# Side chains at the interface of a minibinder and a nucleotidyltransferase family protein

Target, a nucleotidyltransferase family protein: MKLAEQYGATNVRVFGSVARGEAREDSDVDFLVEFRAGSSLFEVVGLWVRLKELLGREVDLSTERTLKEFIRPRALREARPL

Starting minibinder: SYLMKKAARVMMDNPREFERLFFAYRGLSGAGKSEAEINRAFAKLDEMFYRHMGDDFVDLLREIQ

Folding the sequences together gives this model.
């Protein structure tokens, strides 16, 4: 995904209702993203806004280290490549 | 991530300023420029977000550290 590359992001995946096929048209899209070492919050914010613009929907962007423990296993299990 | 949403709002309201500062910073990092040059470019991004968010930006930096 070239957009993700501009922001140093790798392994872009979806999880939550979109990954389970339960999303409605107005559902937020949950992304799980890895960033290259040395990345800053500006890479995260930049990618987040660009994904919102691309999809025309609200987006939630997470990294593996920011998911809560009890949510983390499910998100990882259901996350799928774009 | 309430504070990340506020940061996203700053970018959405100031897209040209963010893009100019962000890609200048990214270009320096990719070109192997000095640490001082990279730090000065990064500091301009810090100034932009602090100007728009105030102490919420400081709190956000603590959250992601």
């Amino acid at each position: 995904m070239k957009l993700a590359e501009q922001y140093g992001a790798t392994n872009v995946r979806v999880f939550g209702s979109v990954a389970r096929g339960e999303a409605r048209e107005d559902s937020d899209v949950d992304f799980l993203v890895e960033f290259r070492a040395g990345s800053s919050l500006f890479e995260v914010v930049g990618l987040w806004v660009r994904l919102k613009e691309l999809l025309g929907r609200e987006v939630d962007l997470s990294t593996e280290r920011t998911l809560k423990e009890f949510i983390r296993p499910r998100a990882l299990r259901e996350a799928r490549p774009l | 991530s309430y504070l990340m949403k506020k940061a996203a709002r700053v970018m959405m309201d100031n897209p040209r300023e963010f893009e100019r500062l962000f890609f200048a910073y990214r270009g320096l990092s990719g070109a192997g420029k000095s640490e001082a040059e990279i730090n000065r470019a990064f500091a301009k991004l810090d100034e932009m977000f602090y100007r728009h968010m105030g102490d919420d930006f400081v709190d956000l930096l603590r959250e992601i550290q």

All structures and binding effects described here are computed, not measured.

## Around target F42 and its neighbours

Problem: Which direction does binding move when the starting binder takes the swap F49→L?

Solution: Downward, by prediction. Binder F49, on helix 3, rests against target F42, and the leucine variant cannot be placed reliably on the target. Leucine is hydrophobic but lacks a broad aromatic face, which may be what this contact needs. The start remains the best design so far.

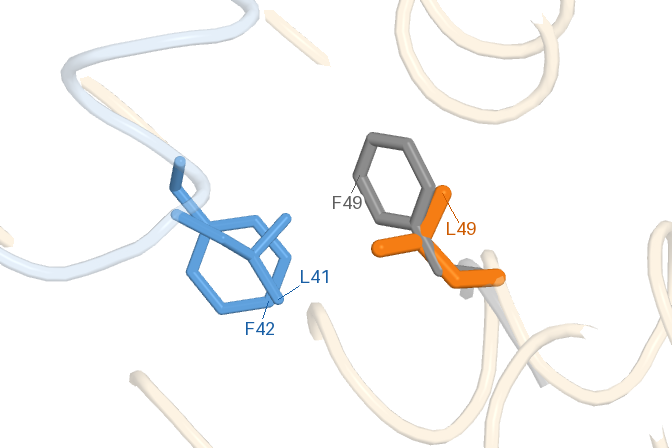
F49→L laid onto the earlier design's pose, with the old side chain gray, the new one orange, and target L41 and F42 blue. Here and below, any dashes link polar atoms that lie close in one sampled model; the text counts only contacts that most of the models share.

Problem: If K5→F and F49→W were the only differences from the best design so far, would binding remain the same?

Solution: No, it is predicted to decrease. Binder K5, on helix 1, lies against target W48, while binder F49 meets target F42. Lysine's long chain and positive tip suit a tryptophan ring, and W49 may be too bulky. With the new contacts uncertain, neither swap can be singled out.

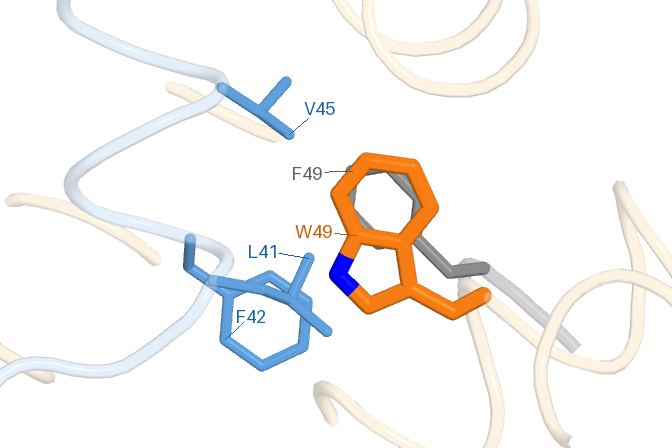
F49→W overlaid on the earlier pose, beside target L41, F42 and V45.

Problem: Does R26→F with F42→T rate as positive, negative or null for affinity?

Solution: Negative, as modelled. Binder R26, on helix 2, forms a salt bridge with target E43, and the binder's own F42 contacts target S40 and F42. The variant has no dependable bound structure. It gives up both a charge pair and an aromatic contact, and either loss could matter.

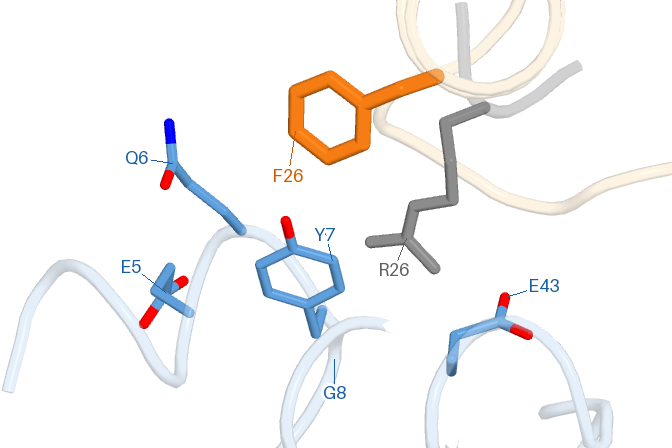
R26→F overlaid on the earlier pose, near target Q6, Y7 and E43.

Problem: Could F18→I and F49→M cost the binder some of its grip?

Solution: Yes, the predicted grip loosens. Binder F18, on helix 2, touches target F42 and G46, and binder F49 meets the same ring. Glycine leaves room that a large side chain can fill, so aromatic cover may be useful here. The replacements' positions and separate effects are unresolved.

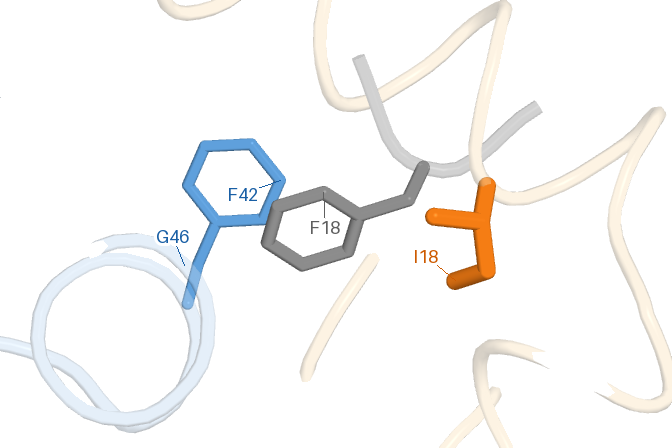
F18→I with target F42 and G46.

## Target Y7, E43 and L41

Problem: Which way does binding move with F22→L?

Solution: Downward, in the computation. Binder F22, on helix 2, spans target Y7, F42 and E43. No clear binding arrangement emerges with leucine, which is plausibly too small to cover both target rings.

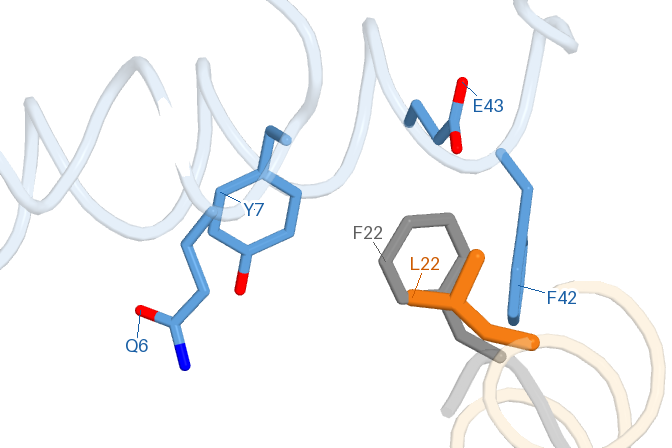
F22→L among target Q6, Y7, F42 and E43.

Problem: If L60→F were the only change, would binding stay the same?

Solution: No, it is expected to fall. Binder L60, on helix 4, makes a hydrophobic contact with target L41. A larger, rigid ring might fit this spot poorly, though the variant's placement is too uncertain to show a clash.

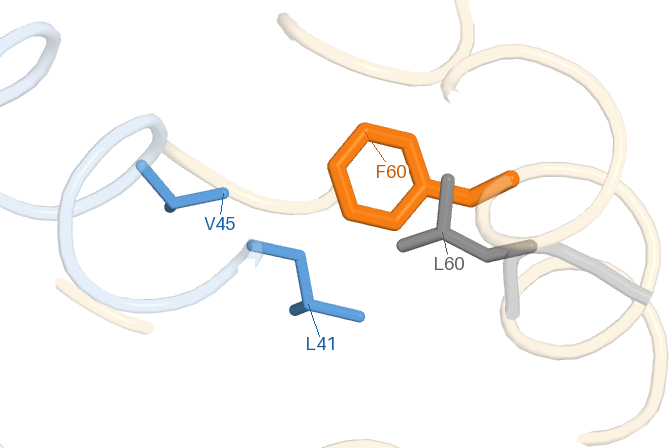
L60→F beside target L41 and V45.

Problem: Is R26→M positive, negative or null for affinity?

Solution: Negative, by prediction. Methionine keeps a long, flexible chain but cannot form binder R26's salt bridge with target E43. Its own contacts are undetermined, but this lone swap suggests that the charge matters.

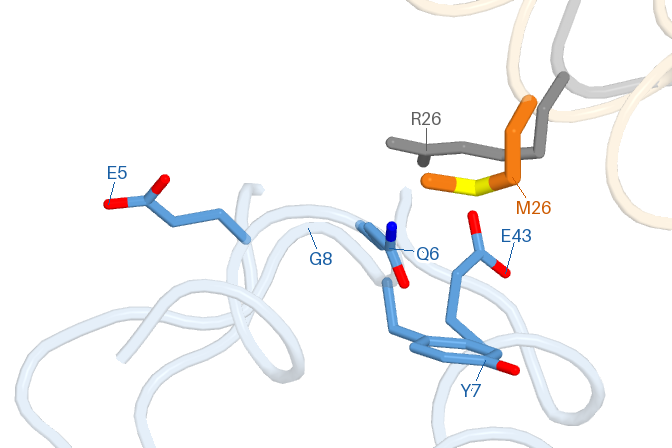
R26→M near target Q6, Y7 and E43.

## The target stretch from S40 to V45

Problem: Could A7→E weaken the binder's hold?

Solution: Yes, the modelled hold weakens. Binder A7, on helix 1, only grazes target V45, and the glutamate variant settles into no clear position. A likely cost is bringing a larger, charged group beside a nonpolar surface.

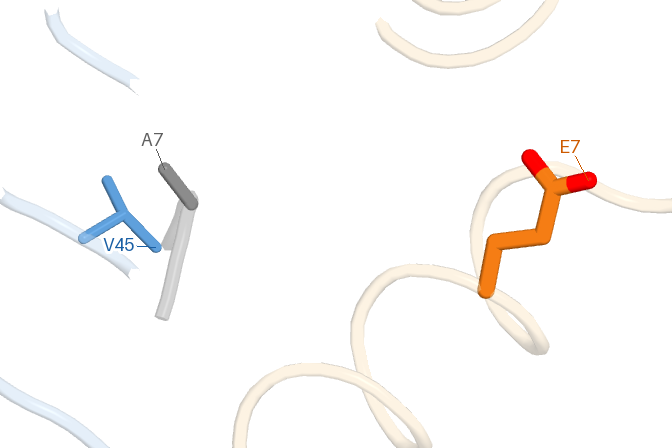
A7→E overlaid on the earlier pose, next to target V45.

Problem: Where does binding go with L45→M and E47→D?

Solution: Downward, as computed. On helix 3, binder L45 leans on target F42, while binder E47 has no lasting target contact. Flexible methionine may pack less snugly, or aspartate may destabilize the helix. Without a reliable structure or separate swaps, both explanations stay open.

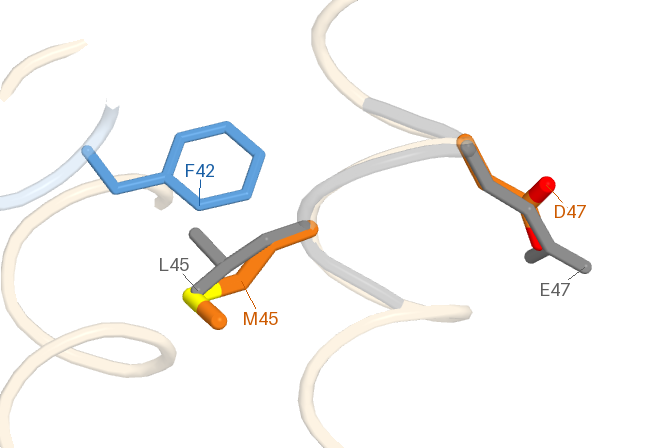
L45→M and E47→D overlaid on the earlier pose, with target F42.

Problem: With M4→I and F22→R as the only differences, would binding hold steady?

Solution: No, predicted binding drops. Binder M4 lies on target V44 and V45, and binder F22 on target Y7, F42 and E43. Arginine could in principle pair with E43, but no trustworthy arrangement supports that. Losing the ring or shortening the reach at position 4 could each contribute.

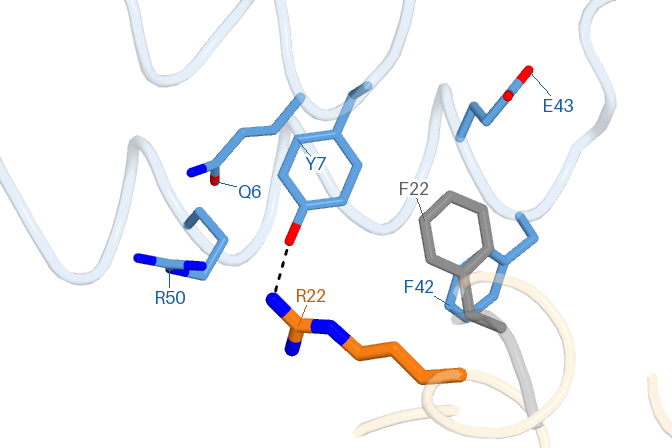
F22→R among target Y7, F42, E43 and R50.

Problem: Does I64→F count as positive, negative or null for affinity?

Solution: Positive, by prediction. Binder I64, on helix 4, contacts only target L41, whereas phenylalanine also reaches target S40 and V44. Covering more surface than isoleucine probably explains the gain. This variant replaces the start as the best design so far.

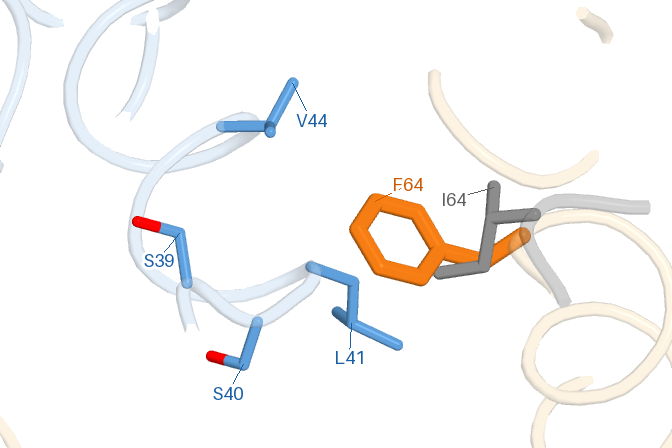
I64→F with target S39, S40, L41 and V44.

## Along binder helix 2

Problem: Could F23→L and R26→L cost the F64 design some of its grip?

Solution: Yes, the predicted grip loosens greatly. In that design, binder F23 rests on target Q6 and Y7, and binder R26 pairs with target E43 while sitting near the like-charged target R36. The variant cannot be positioned with confidence. Any relief from repulsion seems outweighed by losing the salt bridge, the ring or both.

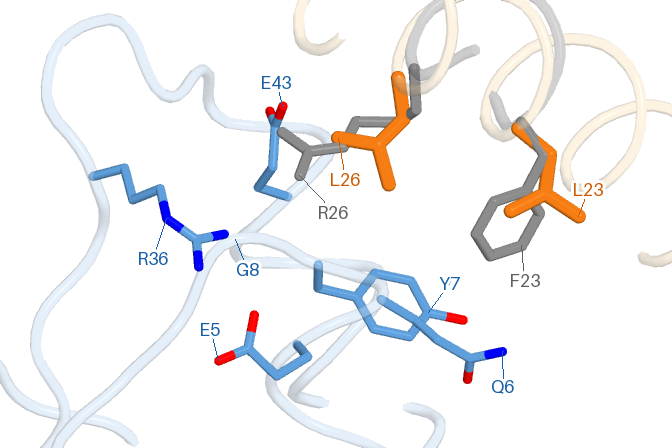
F23→L and R26→L overlaid on the earlier pose, near target Q6, Y7, R36 and E43.

Problem: Which direction does binding take with F22→D?

Solution: Steeply downward, as modelled. The binder loses the ring that spans target Y7, F42 and E43, and aspartate's contacts are unresolved. It is short and may repel E43. Leucine, arginine and aspartate all appear here in poorer variants, pointing to the missing ring as a shared cause.

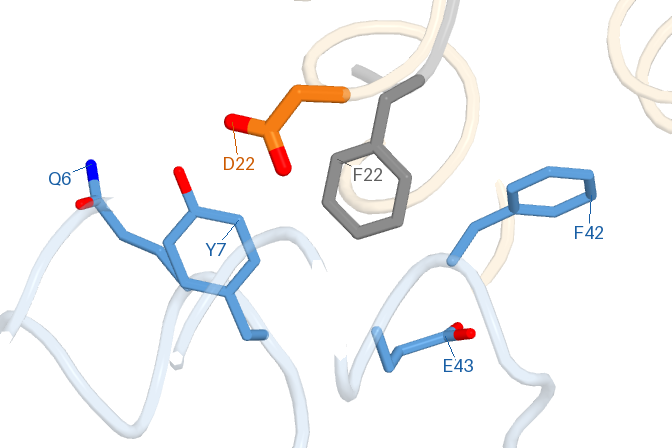
F22→D overlaid on the earlier pose, among target Q6, Y7, F42 and E43.

Problem: If E19→D were the only difference from the best design so far, would binding remain the same?

Solution: No, it is predicted to increase. The swap shortens the binder side chain and keeps its charge. Neither version touches the target consistently, so the contacts do not explain the result. D19 is carried forward alongside F64.

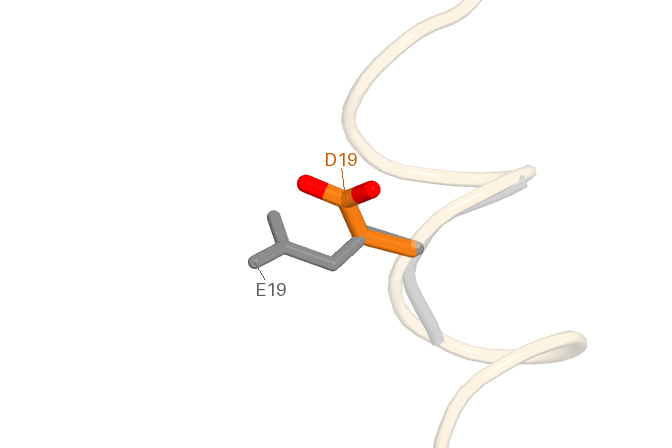
E19→D, with no target residue close enough to draw.

## Around target L41, F42 and E43

Problem: Are D46→F and L61→W together positive, negative or null for affinity?

Solution: Strongly negative, by prediction. Binder position 46, on helix 3, only brushes target F42 before and after, and position 61, on helix 4, stays against target L41. Binder M4 and M11 even gain contacts with target L41 and R50, respectively. The contacts do not explain the drop, though the added bulk might strain the binder's fold. Neither swap is kept.

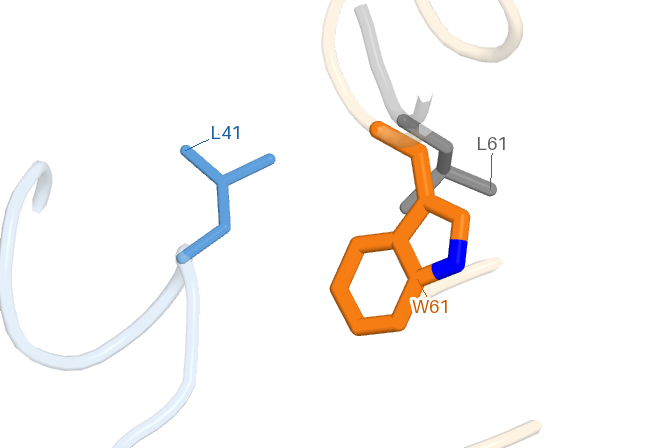
L61→W beside target L41.

Problem: Could S29→I and G30→E loosen the binder's grip?

Solution: No, the computed grip tightens. These helix 2 positions go from no steady contact to light touches, I29 on target E43 and E30 on target E5. Nearby, binder Y25 gains a hydrogen bond to target E43, and both Y25 and binder R26 now press against that glutamate. The benefit may therefore be indirect, through how the helix sits, and cannot be assigned to either swap. Both join the best design so far.

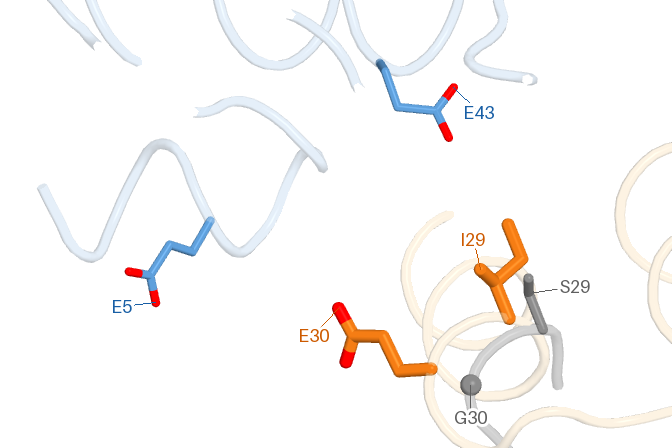
S29→I and G30→E with target E5 and E43.

## Binder helices 1 and 4

Problem: Which way does binding move with M11→V and F64→Q?

Solution: Upward, by prediction. Binder M11 lies on target G46 and V49, whereas valine meets target V45 and V49, a compact hydrophobic match. Binder Q64 keeps target L41 but gives up S40 and V44. Binder Y25 also loses its hydrogen bond and packing with target E43, and binder L61 leaves target L41. A better fit at position 11 could offset these losses, but the contacts do not establish that, and neither swap is tested alone. Both are kept.

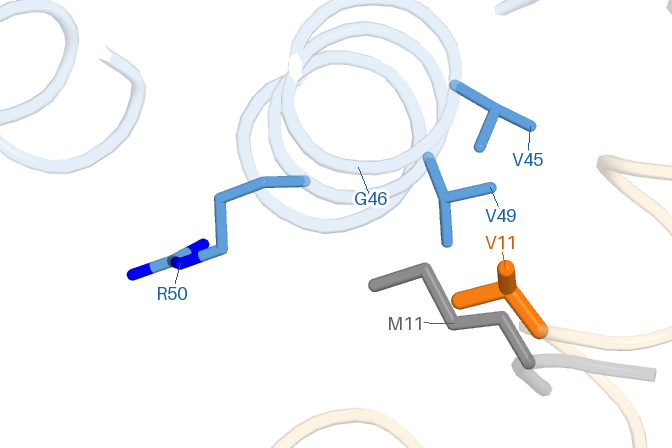
M11→V with target V45, G46, V49 and R50.

## The whole interface

The best design overall carries M11→V, E19→D, S29→I, G30→E and I64→Q relative to the start. It is predicted to bind far better, with a confidently modelled interface.

Final sequence: SYLMKKAARVVMDNPREFDRLFFAYRGLIEAGKSEAEINRAFAKLDEMFYRHMGDDFVDLLREQQ

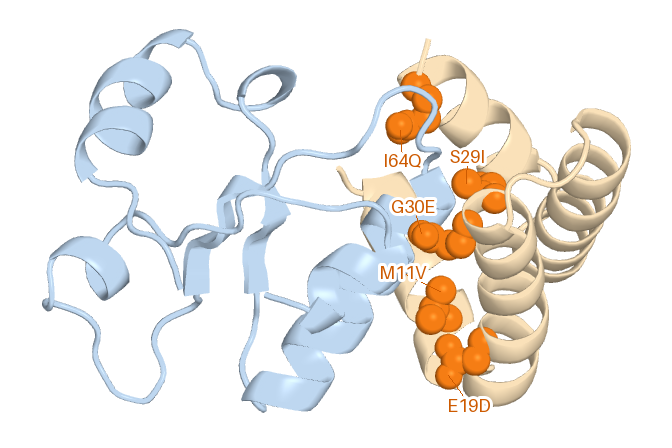
The final complex, with the target pale blue, the binder pale orange and side chains that differ from the start as orange spheres.

The predictions favor a hydrophobic, largely aromatic surround for target F42, supplied by binder F22, F42, L45, F49 and F57. Single swaps support phenylalanine most directly at 22 and 49. Beside this cluster, binder F18 covers target G46 and binder F23 covers target Q6 and Y7. Arginine is favored at binder position 26, where it pairs with target E43.

On helix 1, the favored design sets nonpolar M4, V11 and M12 against the target's V44, V45 and V49 patch, with binder K5 and A8 on target W48. On helix 4, binder F57, L60 and Q64 meet target L41. Leucine is preferred to phenylalanine at 60, while 64 appears more tolerant. D19 and the I29 and E30 pair are also favored, despite little or no direct contact.

The predictions argue against removing the rings at binder positions 22 and 49, neutralizing R26, placing glutamate at 7, or adding large aromatics at 46 and 61 together. They also caution against judging a design by added contacts alone.